Engineer: The target is large ribosomal subunit protein uL10 from Mycoplasmatota: MSALRDKKTLVVDEITKNLKESKCLIVANYKTLNVVSLQKIRQALAEKGVFLKVYKNRLVKHATKALGFEAINKTLLEQNIYAFAKEDDLSAIKALVAFQKDFPALKIVSGIYENKVVDANSLIEISKLPSYEEALMMLGGSLLNPLKNLAVGLNMLIEEGKIKSE

The starting nanobody, numbered sequentially along its chain, is: EVQLVESGGGVVQPGGSLRLSCAASGFTSGILASYWYRQAAGIERELIASIIGGDSRYYVDSVKGRFTISRDNSENTMYLQMNSLRAEDTGLYYCAADIFSEDDDDDWYEYWGQGTLVTVSS

Computed backbone of the complex, before any changes:
Amino acid sequence: MSALRDKKTLVVDEITKNLKESKCLIVANYKTLNVVSLQKIRQALAEKGVFLKVYKNRLVKHATKALGFEAINKTLLEQNIYAFAKEDDLSAIKALVAFQKDFPALKIVSGIYENKVVDANSLIEISKLPSYEEALMMLGGSLLNPLKNLAVGLNMLIEEGKIKSE
Amino acid sequence: EVQLVESGGGVVQPGGSLRLSCAASGFTSGILASYWYRQAAGIERELIASIIGGDSRYYVDSVKGRFTISRDNSENTMYLQMNSLRAEDTGLYYCAADIFSEDDDDDWYEYWGQGTLVTVSS
Repeated sequence: MSALRDKKTLVVDEITKNLKESKCLIVANYKTLNVVSLQKIRQALAEKGVFLKVYKNRLVKHATKALGFEAINKTLLEQNIYAFAKEDDLSAIKALVAFQKDFPALKIVSGIYENKVVDANSLIEISKLPSYEEALMMLGGSLLNPLKNLAVGLNMLIEEGKIKSE
Repeated sequence: EVQLVESGGGVVQPGGSLRLSCAASGFTSGILASYWYRQAAGIERELIASIIGGDSRYYVDSVKGRFTISRDNSENTMYLQMNSLRAEDTGLYYCAADIFSEDDDDDWYEYWGQGTLVTVSS
């Protein structure tokens, strides 16, 4: 067994562990992205608990196959970078969608979300979901708006009754 | 030539156990990954267990805790220990392996066995 085969086995083990330990995977093409931009993105994502690494697609395909995510393999074309969200899946997805806007050379390809293979369009739609904190604020506003509408309606009825009484 | 030959299938009562074996031969290179698939009648083949790289193992939820995949590198033999068998485990069980090319350190090929039948019935 050659040293090259041993190194590939270790890389496959690393990818497999990252996939098992992560809340989601996001795959993005970086073919035309410069090194300075890539390091900036990697550093920003690391602060959000996202591990970003370049792997040969062929090695990733072995890990995804072995973990039951083979459906993603058809999307793993050209030069890809792999984002492993260790802590928060939604935050990672939102961050990468935002980076795609700031760095057009970074193009989201596919991912694994809630143990399902998802395409780029699905990831963009998922990024639009509110965070837990945003959902709580939206719920609070939704409750207050009907109460405000009810209060306005009751005031209109009272004022109408005062005018007509008599 | 590379061959994978499964054995150990048979008829067993619910709650019983079987140990499937998959003997791999015809190569000197090495195995990168080993897989067990199951195919029930009328259903597409599904991956149920794998061992990849050094010792990373995967099990589909329906068999987790009941099945154990293992490998004996000295004999190039892969095993699937199946405990607490249920009627829904009935099916044709295939082994598969990704085996490094003899000629190219950068390449490997996927090989399949013929399958071994497991029937779980009361």

Analyst: All structures and binding outcomes here come from a prediction model rather than from measurement.

Engineer: Any binding penalty from I52Q in the binder?

Analyst: Yes, a predicted penalty. In CDR2, I52 rests against the target's V12, H62 and A66, whereas the glutamine mutant cannot be placed reliably. A polar amide probably suits that largely nonpolar patch poorly. The starting design remains the reference for comparison.

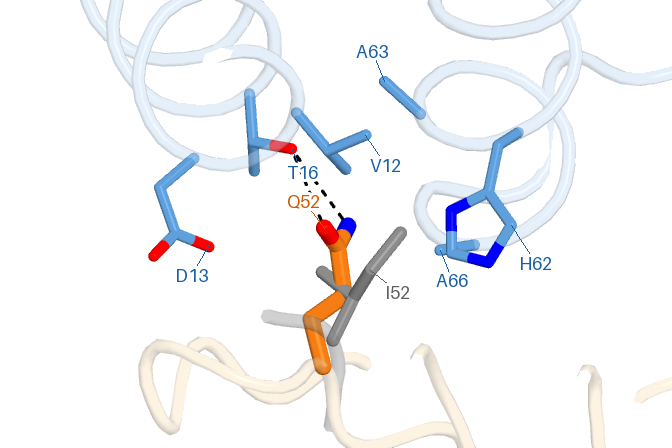
I52Q near target V12, H62 and A66, with the old side chain gray, the new one orange and target residues blue. In every panel, a dashed line is a polar contact in that particular model; the text follows the consensus of the predictions, so the two can differ.

Engineer: Should S50E go into the affinity-maturation round?

Analyst: No, it is predicted to undermine binding. S50 in CDR2 touches target A66 and hydrogen-bonds to its backbone. The mutant has no dependable pose, so I can only infer that glutamate is too long or too charged for this spot.

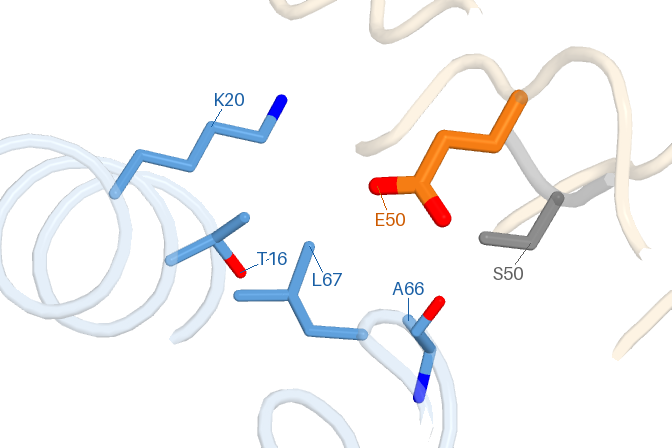
S50E with target T16, K20, A66 and L67.

Engineer: Should S29T be avoided?

Analyst: Not necessarily; it is modelled as neutral. S29 in CDR1 only grazes target M1 and R5, while threonine settles against R5. Binder L32 and D106 gain packing, but D105 loses some, so the changes may cancel. The reference keeps serine.

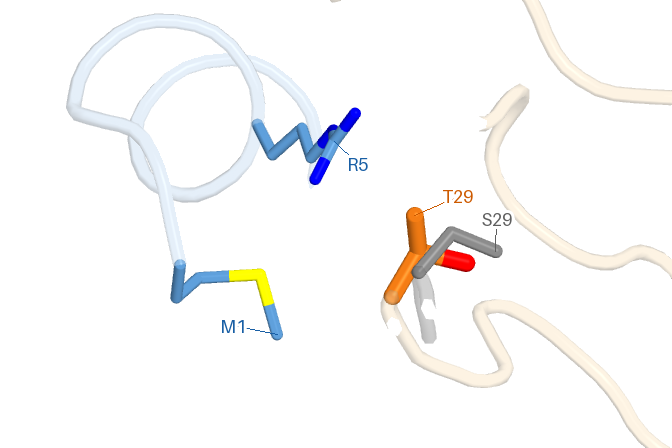
S29T beside target M1 and R5.

Engineer: Up, down or flat: how does I52V affect binding?

Analyst: Down, by prediction, with no trustworthy pose. Valine is hydrophobic too, but one carbon smaller, which suggests that filling the space against target V12, H62 and A66 matters as well. Isoleucine stays.

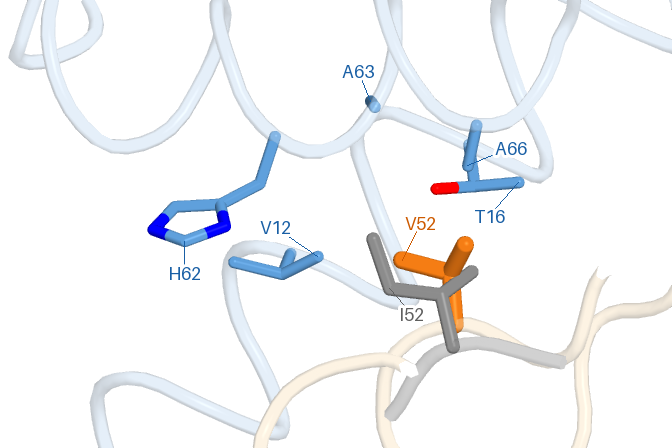
I52V with target V12, H62 and A66.

Engineer: Does the G54R mutant outperform the reference?

Analyst: Yes, it is predicted to bind better. G54 in CDR2 offers only a backbone hydrogen bond to target D13. Arginine keeps that bond, lies against D13 and forms a salt bridge with it. The charge pairing plausibly explains the gain, although binder D106 loses a backbone bond to target R58. This becomes the reference.

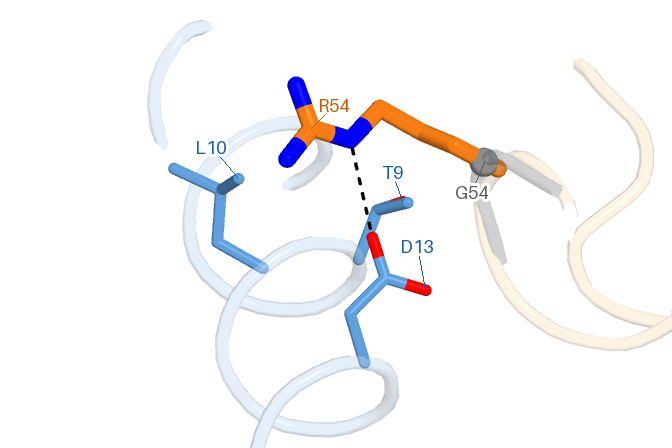
G54R near target T9, L10 and D13.

Engineer: Does I52T improve complementarity at the interface?

Analyst: No, computed binding worsens sharply, and the mutant's placement is uncertain. Threonine is both smaller and more polar than isoleucine, probably a double handicap against target V12, H62 and A66. The reference is unchanged.

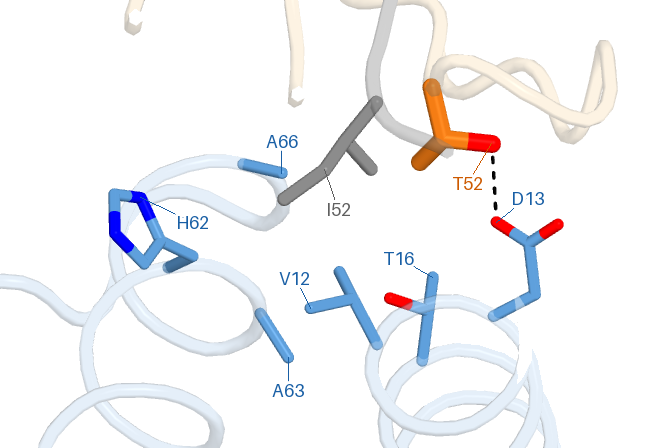
I52T with target V12, H62 and A66.

Engineer: Is there a binding penalty from D107T?

Analyst: None predicted, and no bonus either. D107 in CDR3 forms a salt bridge with target R58, which threonine merely brushes. That bridge appears dispensable in this setting, but the substitution is not carried forward.

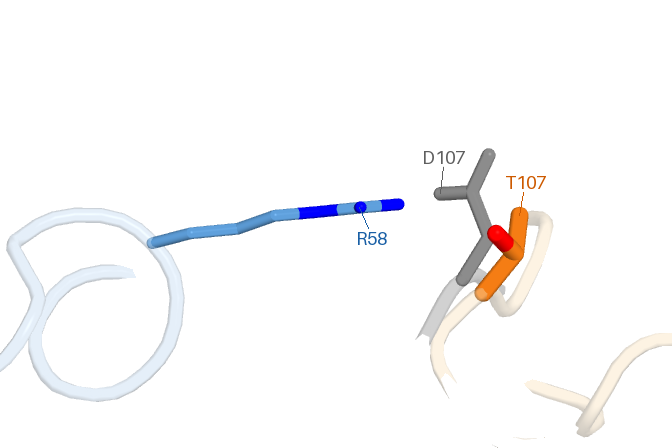
D107T beside target R58.

Engineer: Does W108F belong in affinity maturation?

Analyst: Yes, it is predicted to boost binding greatly. W108 in CDR3 contacts target K8, R58, L59 and H62, with hydrogen bonds to R58 and H62. Phenylalanine keeps only the packing against L59 and H62, while binder D106 regains its backbone bond to target R58. The smaller ring may let the loop sit more comfortably, but the contacts alone do not explain so large a gain. The reference now carries G54R/W108F.

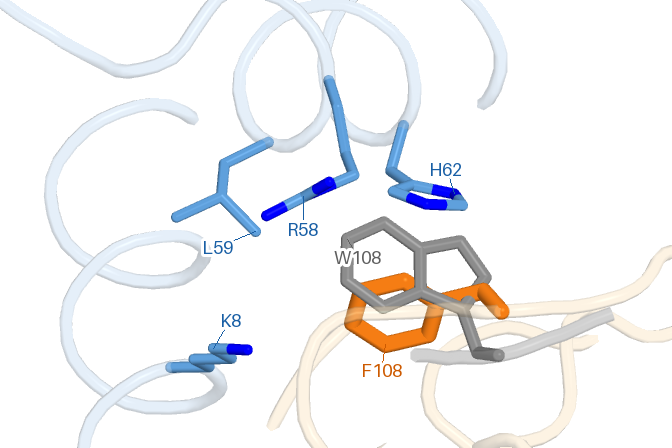
W108F among target K8, R58, L59 and H62.

Engineer: Should we steer clear of G53H/D98S/S101R?

Analyst: Yes, modelled binding drops. In CDR2, H53 packs against target T9 and D13, which glycine hardly reaches, and hydrogen-bonds to D13. In CDR3, S98 keeps a hydrogen bond to target H62 but loses the packing there and the salt bridge to K65. R101 gives up serine's backbone bond to target R5. Binder I52, R54 and S56 also lose contacts, while Y37 and D106 gain some. No single substitution can be blamed, and none is kept.

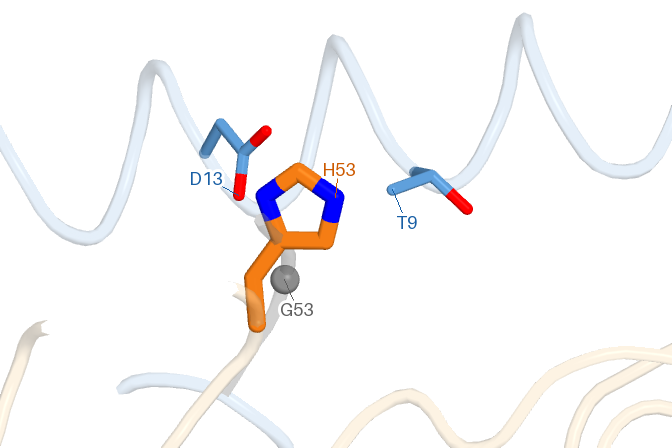
G53H with target T9 and D13.

Engineer: Is binding up, down or flat with D106G?

Analyst: Down in the prediction. D106 in CDR3 makes a salt bridge with target K8 and a backbone bond to R58; glycine makes just a backbone bond to K8. Binder D105 also loses its packing on target L4 and R5 and its bridge to R5, though binder D104 picks one up. The loop seems to rearrange unfavorably in this background, so the reference stands.

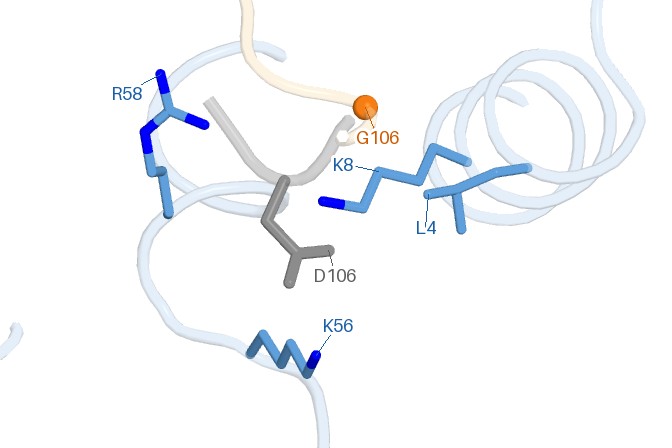
D106G near target L4, K8 and R58.

Engineer: Does G30L/Y58R/D106I outperform the reference?

Analyst: No, it is expected to bind far more weakly. L30 in CDR1 reaches target R5 and T9, where glycine has no steady contact. In CDR2, arginine trades tyrosine's contact with target A66 for a hydrogen bond to the L67 backbone. I106 touches target M1 and L4, but the K8 salt bridge passes to binder D107. Binder R54 also loses its packing and backbone bond with target D13. The new contacts may come at the expense of existing ones, though the cause is not isolated. The mutant is dropped.

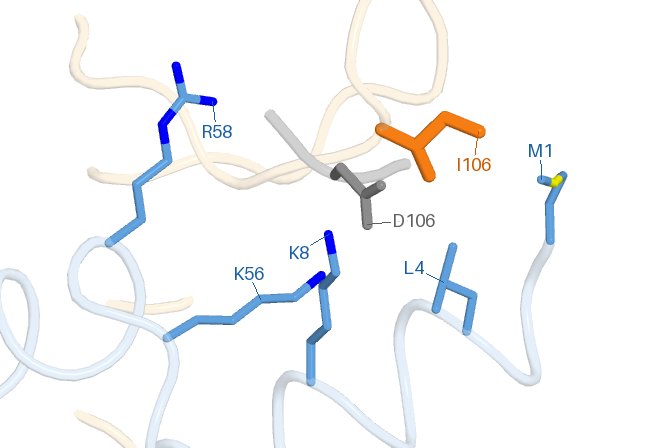
D106I with target M1, L4, K8 and R58.

Engineer: Does D98N make the interface more complementary?

Analyst: No, predicted binding worsens. Asparagine still touches target H62 but loses aspartate's hydrogen bond to it and the salt bridge with target K65. The two side chains are similar in size, so the charged carboxylate is probably what counts. D98 stays.

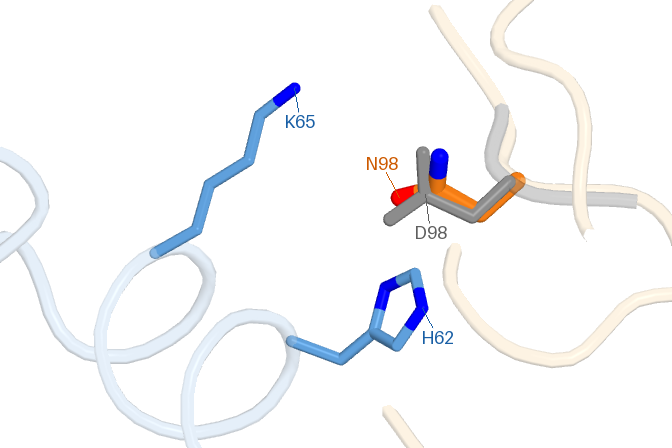
D98N beside target H62 and K65.

Engineer: Any cost to binding from F100Y?

Analyst: Yes, a computed penalty. Either ring at this CDR3 position lies against target R5, and tyrosine adds a hydrogen bond to T9. However, binder D105 loses its packing and salt bridge with target R5, and binder D106 its backbone bond to target R58. Accommodating the hydroxyl may cost the loop more than the bond repays. F100 is retained.

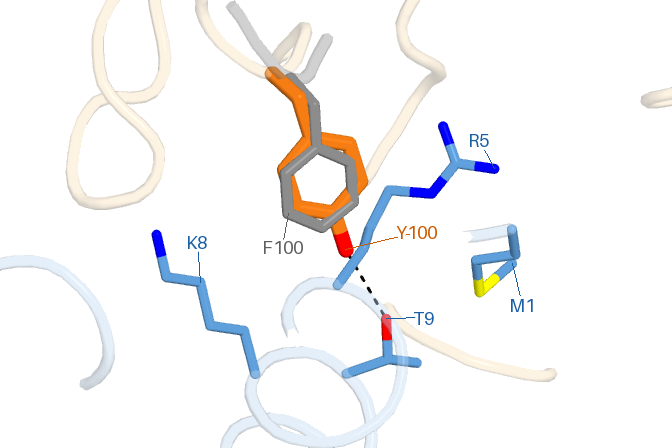
F100Y near target R5, K8 and T9.

Engineer: Should Y58W/D106G/D107E go into affinity maturation?

Analyst: Yes, it is predicted to strengthen binding, and it becomes the reference. W58 keeps tyrosine's packing on target L67 and G68, leaves A66 and hydrogen-bonds to the L67 backbone. G106 again loses the salt bridge to target K8, but the longer E107 now bridges both K8 and R58 on the target, which may offset glycine's earlier penalty. Binder F108 gains contact with target R5, while binder R54, S56 and S101 lose contacts. The credit belongs to the combination.

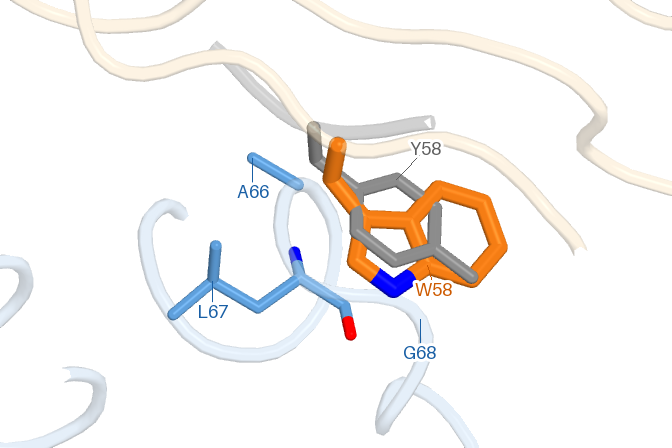
Y58W with target A66, L67 and G68.

Engineer: Should L32Y/D98Y/F108Q be avoided?

Analyst: Yes, predicted binding falls steeply. In CDR1, Y32 gains hydrogen bonds to target D13 but loses leucine's contact with H62. Y98 replaces the salt bridge to target K65 with a hydrogen bond and packing. Q108 engages target H62 instead of R5. Binder F100 gains contacts, but G106 lets go of target K8, and E107 of target R58. Lost charge pairs may contribute, though the substitutions cannot be judged separately. None is adopted.

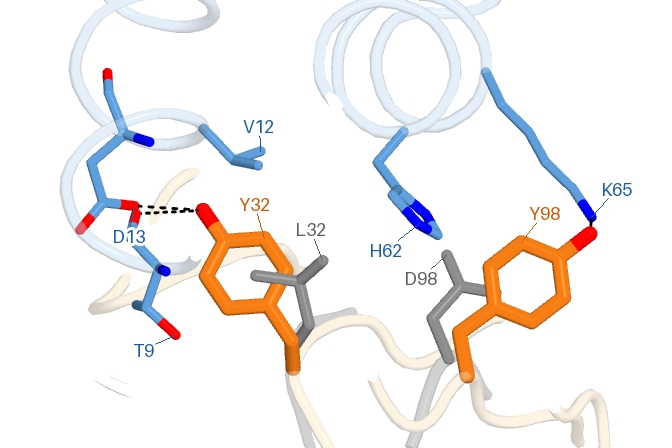
L32Y/D98Y with target T9, V12, D13, H62 and K65.

Engineer: Which design comes out best overall?

Analyst: The G54R/Y58W/D106G/D107E/W108F mutant, which has a confidently modelled interface and is predicted to bind far better than the start: EVQLVESGGGVVQPGGSLRLSCAASGFTSGILASYWYRQAAGIERELIASIIGRDSRWYVDSVKGRFTISRDNSENTMYLQMNSLRAEDTGLYYCAADIFSEDDDGEFYEYWGQGTLVTVSS

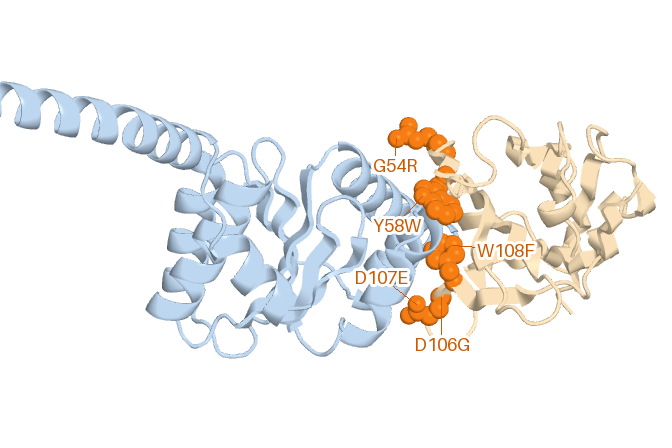
The final complex, with the target pale blue, the binder pale orange and side chains that differ from the start as orange spheres.

Engineer: What does this target want from a binder?

Analyst: The predictions favor a closely fitted nonpolar center with charge pairs around it. Binder I52 and L32 cover target V12 and H62, with I52, Y35 and the small S50 against target A66. Around them, the favored pairings are arginine at binder position 54 with target D13, aspartate at 98 with target H62 and K65, and an acidic CDR3 side chain within reach of target K8. Phenylalanine is preferred over tyrosine at binder position 100 and over tryptophan at 108, while W58, G106 and E107 are supported only as a set.

The predictions argue against smaller or polar residues at binder position 52, glutamate at 50, removing the charge at 98, and D106G alone. They also suggest that a new hydrogen bond is a poor trade when neighboring residues lose their hold on the target.